Student: The target is human Toll-like receptor 5 (TLR5): YKYDAYLCFSSKDFTWVQNALLKHLDTQYSDQNRFNLCFEERDFVPGENRIANIQDAIWNSRKIVCLVSRHFLRDGWCLEAFSYAQGRCLSDLNSALIMVVVGSLSQYQLMKHQSIRGFVQKQQYLRWPEDLQDVGWFLHKLSQQI

The starting nanobody is: EVQLVESGGGLVQPGGSLRLSCAASGFTFSDYAMGWFRQAPGQEREFVALISWSGGRTDYSDSAKGRFTISRDNAKNTVYLQMNSLKPEDTGVYFCAAVEYIYDSSGTYDYWGQGTQVTVSS

Predicted complex (target, then binder):
Amino acid sequence: YKYDAYLCFSSKDFTWVQNALLKHLDTQYSDQNRFNLCFEERDFVPGENRIANIQDAIWNSRKIVCLVSRHFLRDGWCLEAFSYAQGRCLSDLNSALIMVVVGSLSQYQLMKHQSIRGFVQKQQYLRWPEDLQDVGWFLHKLSQQI
Amino acid sequence: EVQLVESGGGLVQPGGSLRLSCAASGFTFSDYAMGWFRQAPGQEREFVALISWSGGRTDYSDSAKGRFTISRDNAKNTVYLQMNSLKPEDTGVYFCAAVEYIYDSSGTYDYWGQGTQVTVSS
Repeated sequence: YKYDAYLCFSSKDFTWVQNALLKHLDTQYSDQNRFNLCFEERDFVPGENRIANIQDAIWNSRKIVCLVSRHFLRDGWCLEAFSYAQGRCLSDLNSALIMVVVGSLSQYQLMKHQSIRGFVQKQQYLRWPEDLQDVGWFLHKLSQQI
Repeated sequence: EVQLVESGGGLVQPGGSLRLSCAASGFTFSDYAMGWFRQAPGQEREFVALISWSGGRTDYSDSAKGRFTISRDNAKNTVYLQMNSLKPEDTGVYFCAAVEYIYDSSGTYDYWGQGTQVTVSS
């Protein structure tokens, strides 16, 4: 694979993604970091069809990390990418799709979205912690799943 | 339009108490974590306290722990900082801030207030 993981997230969440995840996980942010990550703002080809870029990112990445926030759930491209990545996981029999819930989203709110409902029902997701003291533990746990 | 408006600052003697308030509008308050920061003249803004969107989790700087209490009232769209046992080193401008997702205490916040002055001197 070209990438260890593709990070799928709404552009409205980019500041959080950069400071919370990329600075700690991505080798281009620091040579002390572990993973070669892919994300739209850096790695997509300008002028190319957006769905083709998403599909290429999914197939060229060992893992797909979907950062499910309220902004993610309002973005049709993010939801389509989630559905496409699920199709790859079924083909591979390996869980390549990692779902991370971010923000004040209840299970009831998550269950309203058919695209993610299977993951939500099985509680097959990590939740970004509400407590700063747990951020380090979360990053370790996410790193183990990548 | 997002607004964060601090109030309750003032002049107080060492050992005294103040209660700061921050009224929020223009966003869904219960979706945001809230923080208090302070800045002394010629110094960088520093973290004081943080409360999660539900109010179930709080964090404090070492200098605030045990003396300050952050709380929130989601029905009133207001966050509070109760400051007890005030010291001269607590002097500064206190800012309210809002962020959707907590990642560290010194991180970038989405919205900032204009600040309220707290002065602790004899």

How does it sit?

Tutor: Every structure and outcome here is predicted, not measured. The nanobody's CDR2 meets target Glu130 and Asp131, while its Asp31 and Glu100 form salt bridges with target Arg70. In CDR3, Tyr101 and Tyr103 lie against target Trp16, and Ile102 against target Leu132.

Student: What about serine in place of nanobody Arg57 and aspartate in place of Glu100?

Tutor: Predicted affinity is probably lower. Ser57 touches target Asp131 without arginine's salt bridge. The shorter Asp100 still pairs with target Arg70 but loses the hydrogen bond to target His71.

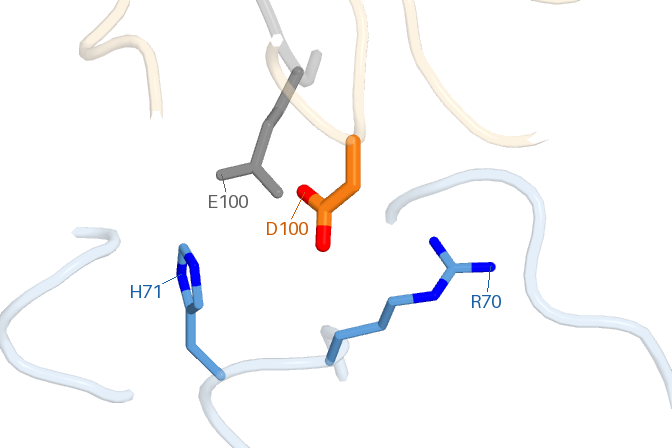
Aspartate (orange) in place of Glu100 (gray), with target Arg70 and His71 (blue). These views use one predicted model apiece and draw its polar contacts as dashes; the description keeps to bonds found in a majority of the models.

Student: Serine in place of Arg57, with proline in place of Val99?

Tutor: This is predicted to destabilize the complex greatly, and no reliable pose emerges. Val99 has no steady target contact, so proline may act by distorting the CDR3 backbone.

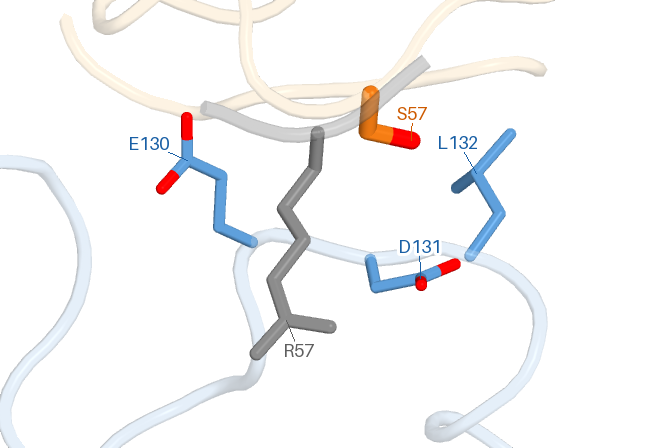
Serine in place of Arg57, with target Glu130, Asp131 and Leu132.

Student: Arginine in place of Ser54, with serine in place of Arg57?

Tutor: Predicted affinity increases slightly, making this the running best. Arg54 trades serine's hydrogen bonds to target Glu130 for a salt bridge, perhaps offsetting the one that position 57 loses with target Asp131.

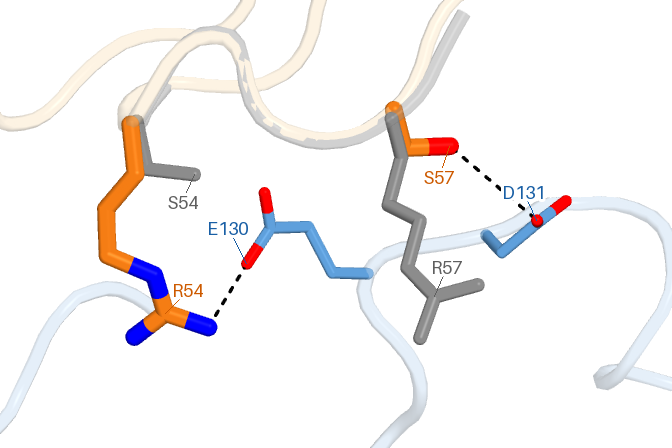
Arginine and serine in place of Ser54 and Arg57, with target Glu130 and Asp131.

Student: Glycine in place of Asp31 and threonine in place of Leu50?

Tutor: Predicted affinity decreases. In CDR1, Gly31 gives up the salt bridge to target Arg70. Target Leu132 loses its packing against nanobody positions 50 and 102. Either loss could outweigh the hydrogen bonds gained elsewhere.

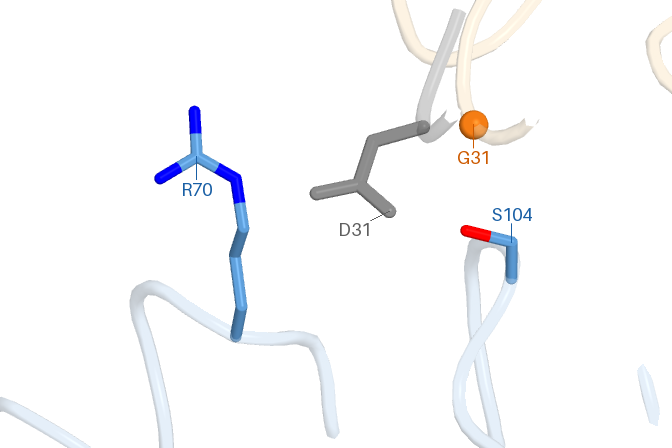
Glycine in place of Asp31, with target Arg70 and Ser104.

Student: Serine in place of Arg54 and glycine in place of Asp104?

Tutor: Predicted affinity is far lower, with no dependable pose. Nanobody Asp104 only grazes target Leu132, so its contacts explain little. Since the starting design accommodates Ser54, I suspect glycine makes CDR3 too flexible.

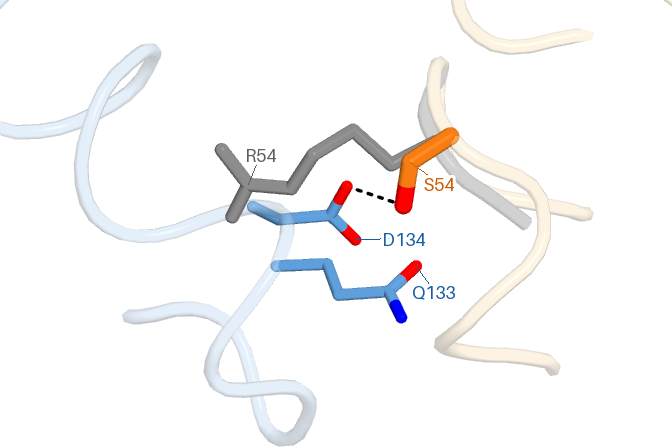
Serine in place of Arg54, the old binder overlaid on the new pose, with target Gln133 and Asp134.

Student: Serine in place of Arg54, with lysine in place of Asp59?

Tutor: The pair is predicted to stabilize the complex, so the running best now carries Ser57 and Lys59. Ser54 regains its hydrogen bonds to target Glu130. Position 59 only brushes target Leu132 either way, though a positive charge may suit this acidic target loop.

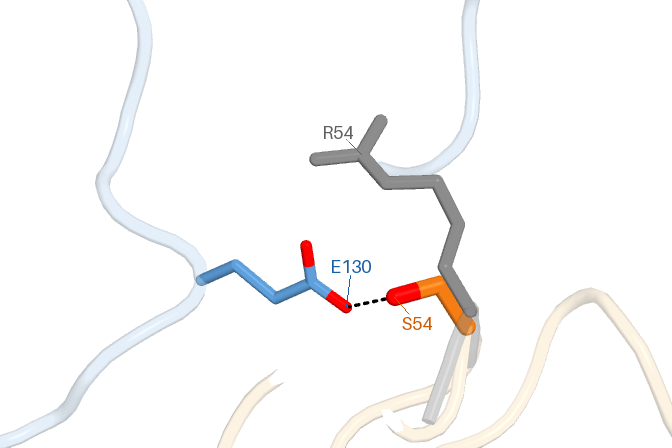
Serine in place of Arg54, with target Glu130.

Student: Threonine in place of Ser57 and tyrosine in place of Lys59?

Tutor: Predicted affinity decreases slightly. Thr57 keeps the contact with target Asp131, while Tyr59 adds hydrogen bonds to that residue and the backbone of target Leu132. These gains leave the decline unexplained.

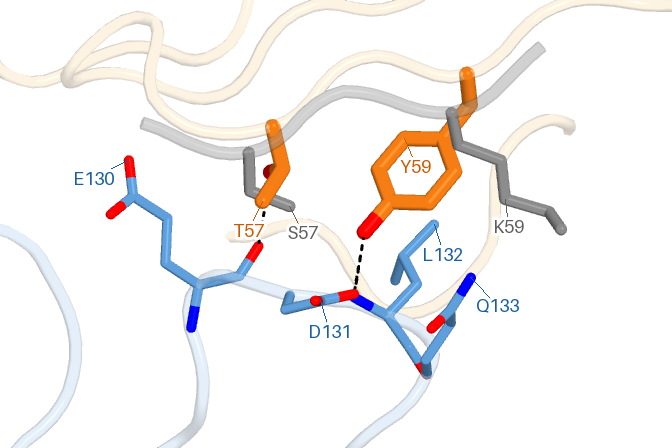
Threonine and tyrosine in place of Ser57 and Lys59, with target Asp131 and Leu132.

Student: Arginine in place of Ala33, aspartate in place of Lys59 and isoleucine in place of Val99?

Tutor: Together they are predicted to destabilize the complex severely, leaving its arrangement uncertain. Neither Ala33 nor Val99 steadily touches the target; larger replacements might crowd the nanobody's loops.

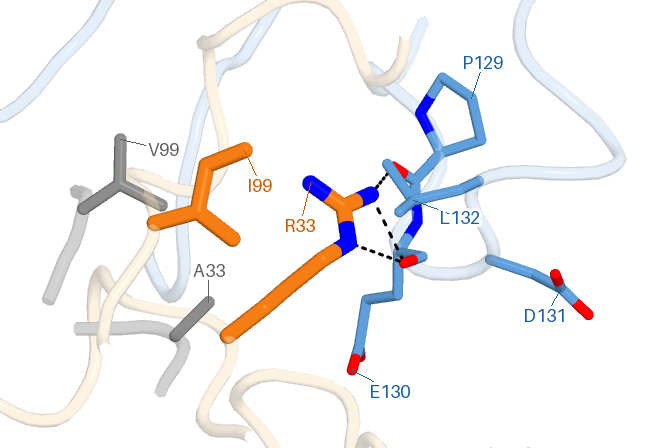
Arginine and isoleucine in place of Ala33 and Val99, with target Pro129 through Leu132.

Student: Aspartate in place of Lys59 and leucine in place of Tyr103?

Tutor: Predicted affinity is much lower. Leu103 still meets target Trp16 and Ala20 but no longer reaches target Asn19, while position 59 stays marginal. The missing aromatic ring may matter, although the charge reversal could contribute.

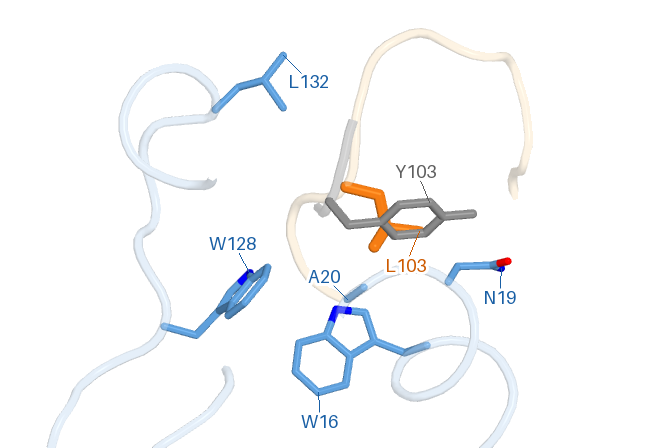
Leucine in place of Tyr103, with target Trp16, Asn19 and Ala20.

Student: Tyrosine in place of Ala33, aspartate in place of Lys59 and glutamate in place of Asp104?

Tutor: Predicted affinity increases greatly, and this variant becomes the running best. Where alanine makes no steady contact, Tyr33 hydrogen-bonds to the backbone of target Pro129 and Glu130 and rests against target Leu132. Nanobody Tyr103 also leaves target Trp16 and hydrogen-bonds to target His24. Asp59 and Glu104 make little or no contact, so Tyr33 is the likeliest contributor, though it is not isolated.

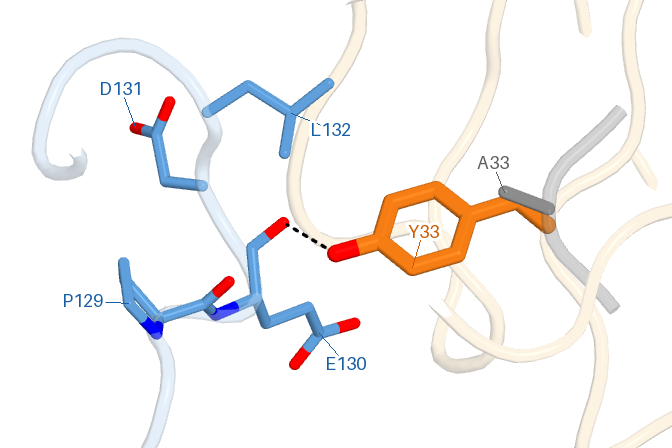
Tyrosine in place of Ala33, with target Pro129 through Leu132.

Student: Alanine in place of Tyr33, tyrosine in place of Trp53 and aspartate in place of Glu104?

Tutor: This variant has lower predicted affinity. Ala33 loses tyrosine's hold on the target backbone, and the smaller ring at 53 keeps target Ser104 and Glu130 but loses target Gly103. Nanobody position 104 remains peripheral.

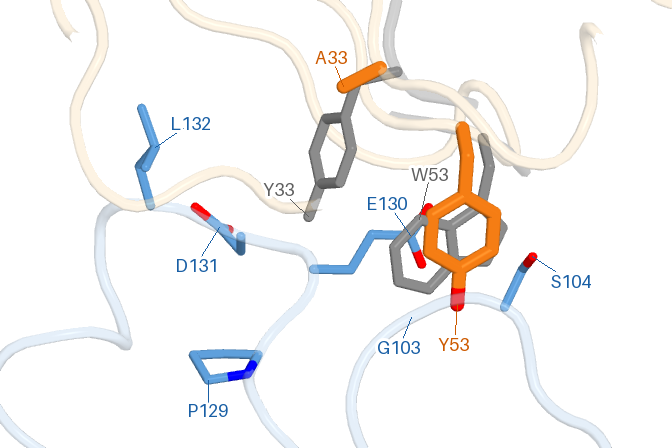
Alanine and tyrosine in place of Tyr33 and Trp53, with target Gly103, Ser104 and Glu130.

Student: Threonine in place of Tyr33, with aspartate in place of Glu104?

Tutor: These edits are predicted to destabilize the complex. Threonine has a hydroxyl too, but seems too short to reach the target backbone. Nanobody Tyr103 also loses target His24 and Trp128.

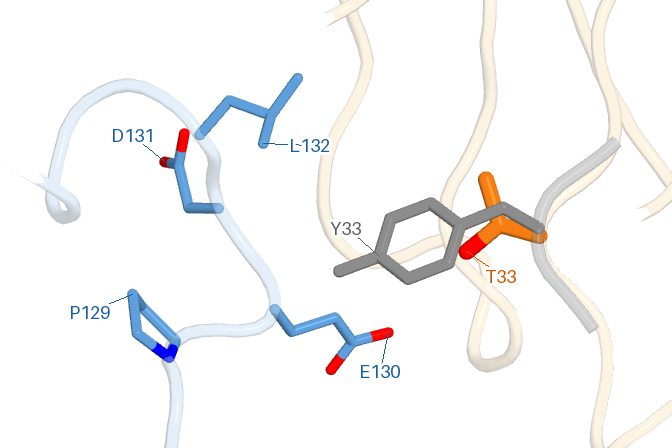
Threonine in place of Tyr33, with target Pro129 through Leu132.

Student: Aspartate in place of both Ser30 and Glu104, with alanine in place of Tyr33?

Tutor: Predicted affinity decreases. Nanobody position 30 only skims target Ser104 before and after, so the lost Tyr33 contacts are a more plausible cause.

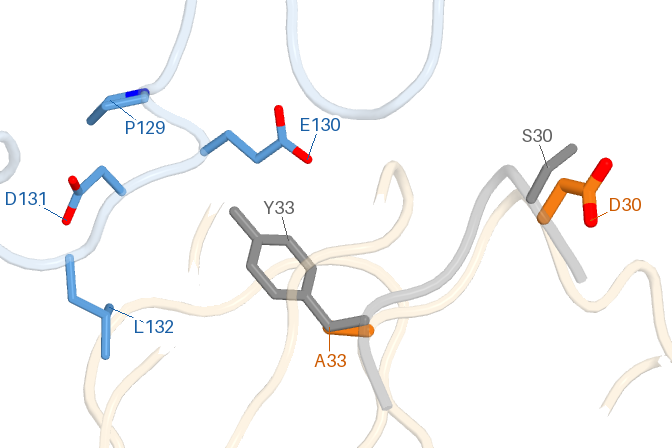
Aspartate and alanine in place of Ser30 and Tyr33, with target Pro129 through Leu132.

Student: Alanine in place of Tyr33, arginine in place of Ala98 and aspartate in place of Glu104?

Tutor: Here predicted affinity is far lower. The Tyr33 contacts vanish, as does a backbone hydrogen bond between nanobody Ser54 and target Glu130. Arg98 finds no steady target partner, and its bulk may disturb the base of CDR3.

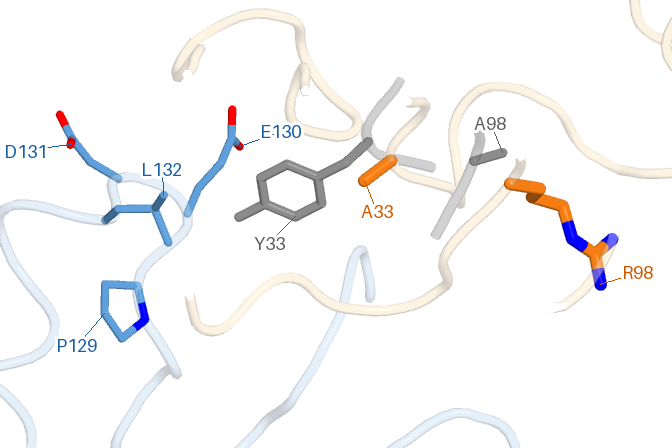
Alanine and arginine in place of Tyr33 and Ala98, with target Pro129 through Leu132.

Student: Which design is best overall?

Tutor: The one with tyrosine in place of Ala33, serine in place of Arg57 and glutamate in place of Asp104, whose predicted affinity is far higher than the starting design's: EVQLVESGGGLVQPGGSLRLSCAASGFTFSDYYMGWFRQAPGQEREFVALISWSGGSTDYSDSAKGRFTISRDNAKNTVYLQMNSLKPEDTGVYFCAAVEYIYESSGTYDYWGQGTQVTVSS

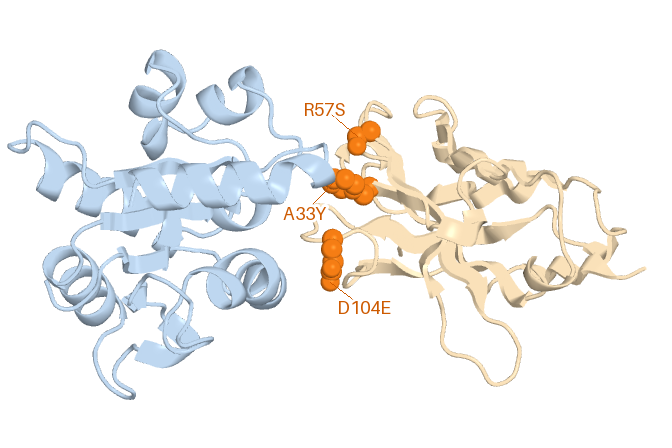
The final complex, target pale blue and nanobody pale orange, with side chains that differ from the start as orange spheres.

Student: What does this target want from a binder?

Tutor: The predictions favor a close hold on the target loop from Trp128 to Leu132: tyrosine at nanobody position 33 to reach its backbone, serines at 52, 54 and 57 to hydrogen-bond with its acidic residues, and hydrophobic Leu50 and Ile102 against its leucine. Elsewhere, they favor acidic Asp31 and Glu100 beside target Arg70, and aromatic rings at nanobody positions 53, 101 and 103.

They disfavor variants with alanine, threonine or arginine at 33, glycine at 31 or 104, leucine at 103, arginine at 98, or proline or isoleucine at 99. Because the edits come in combinations, each individual preference remains an inference.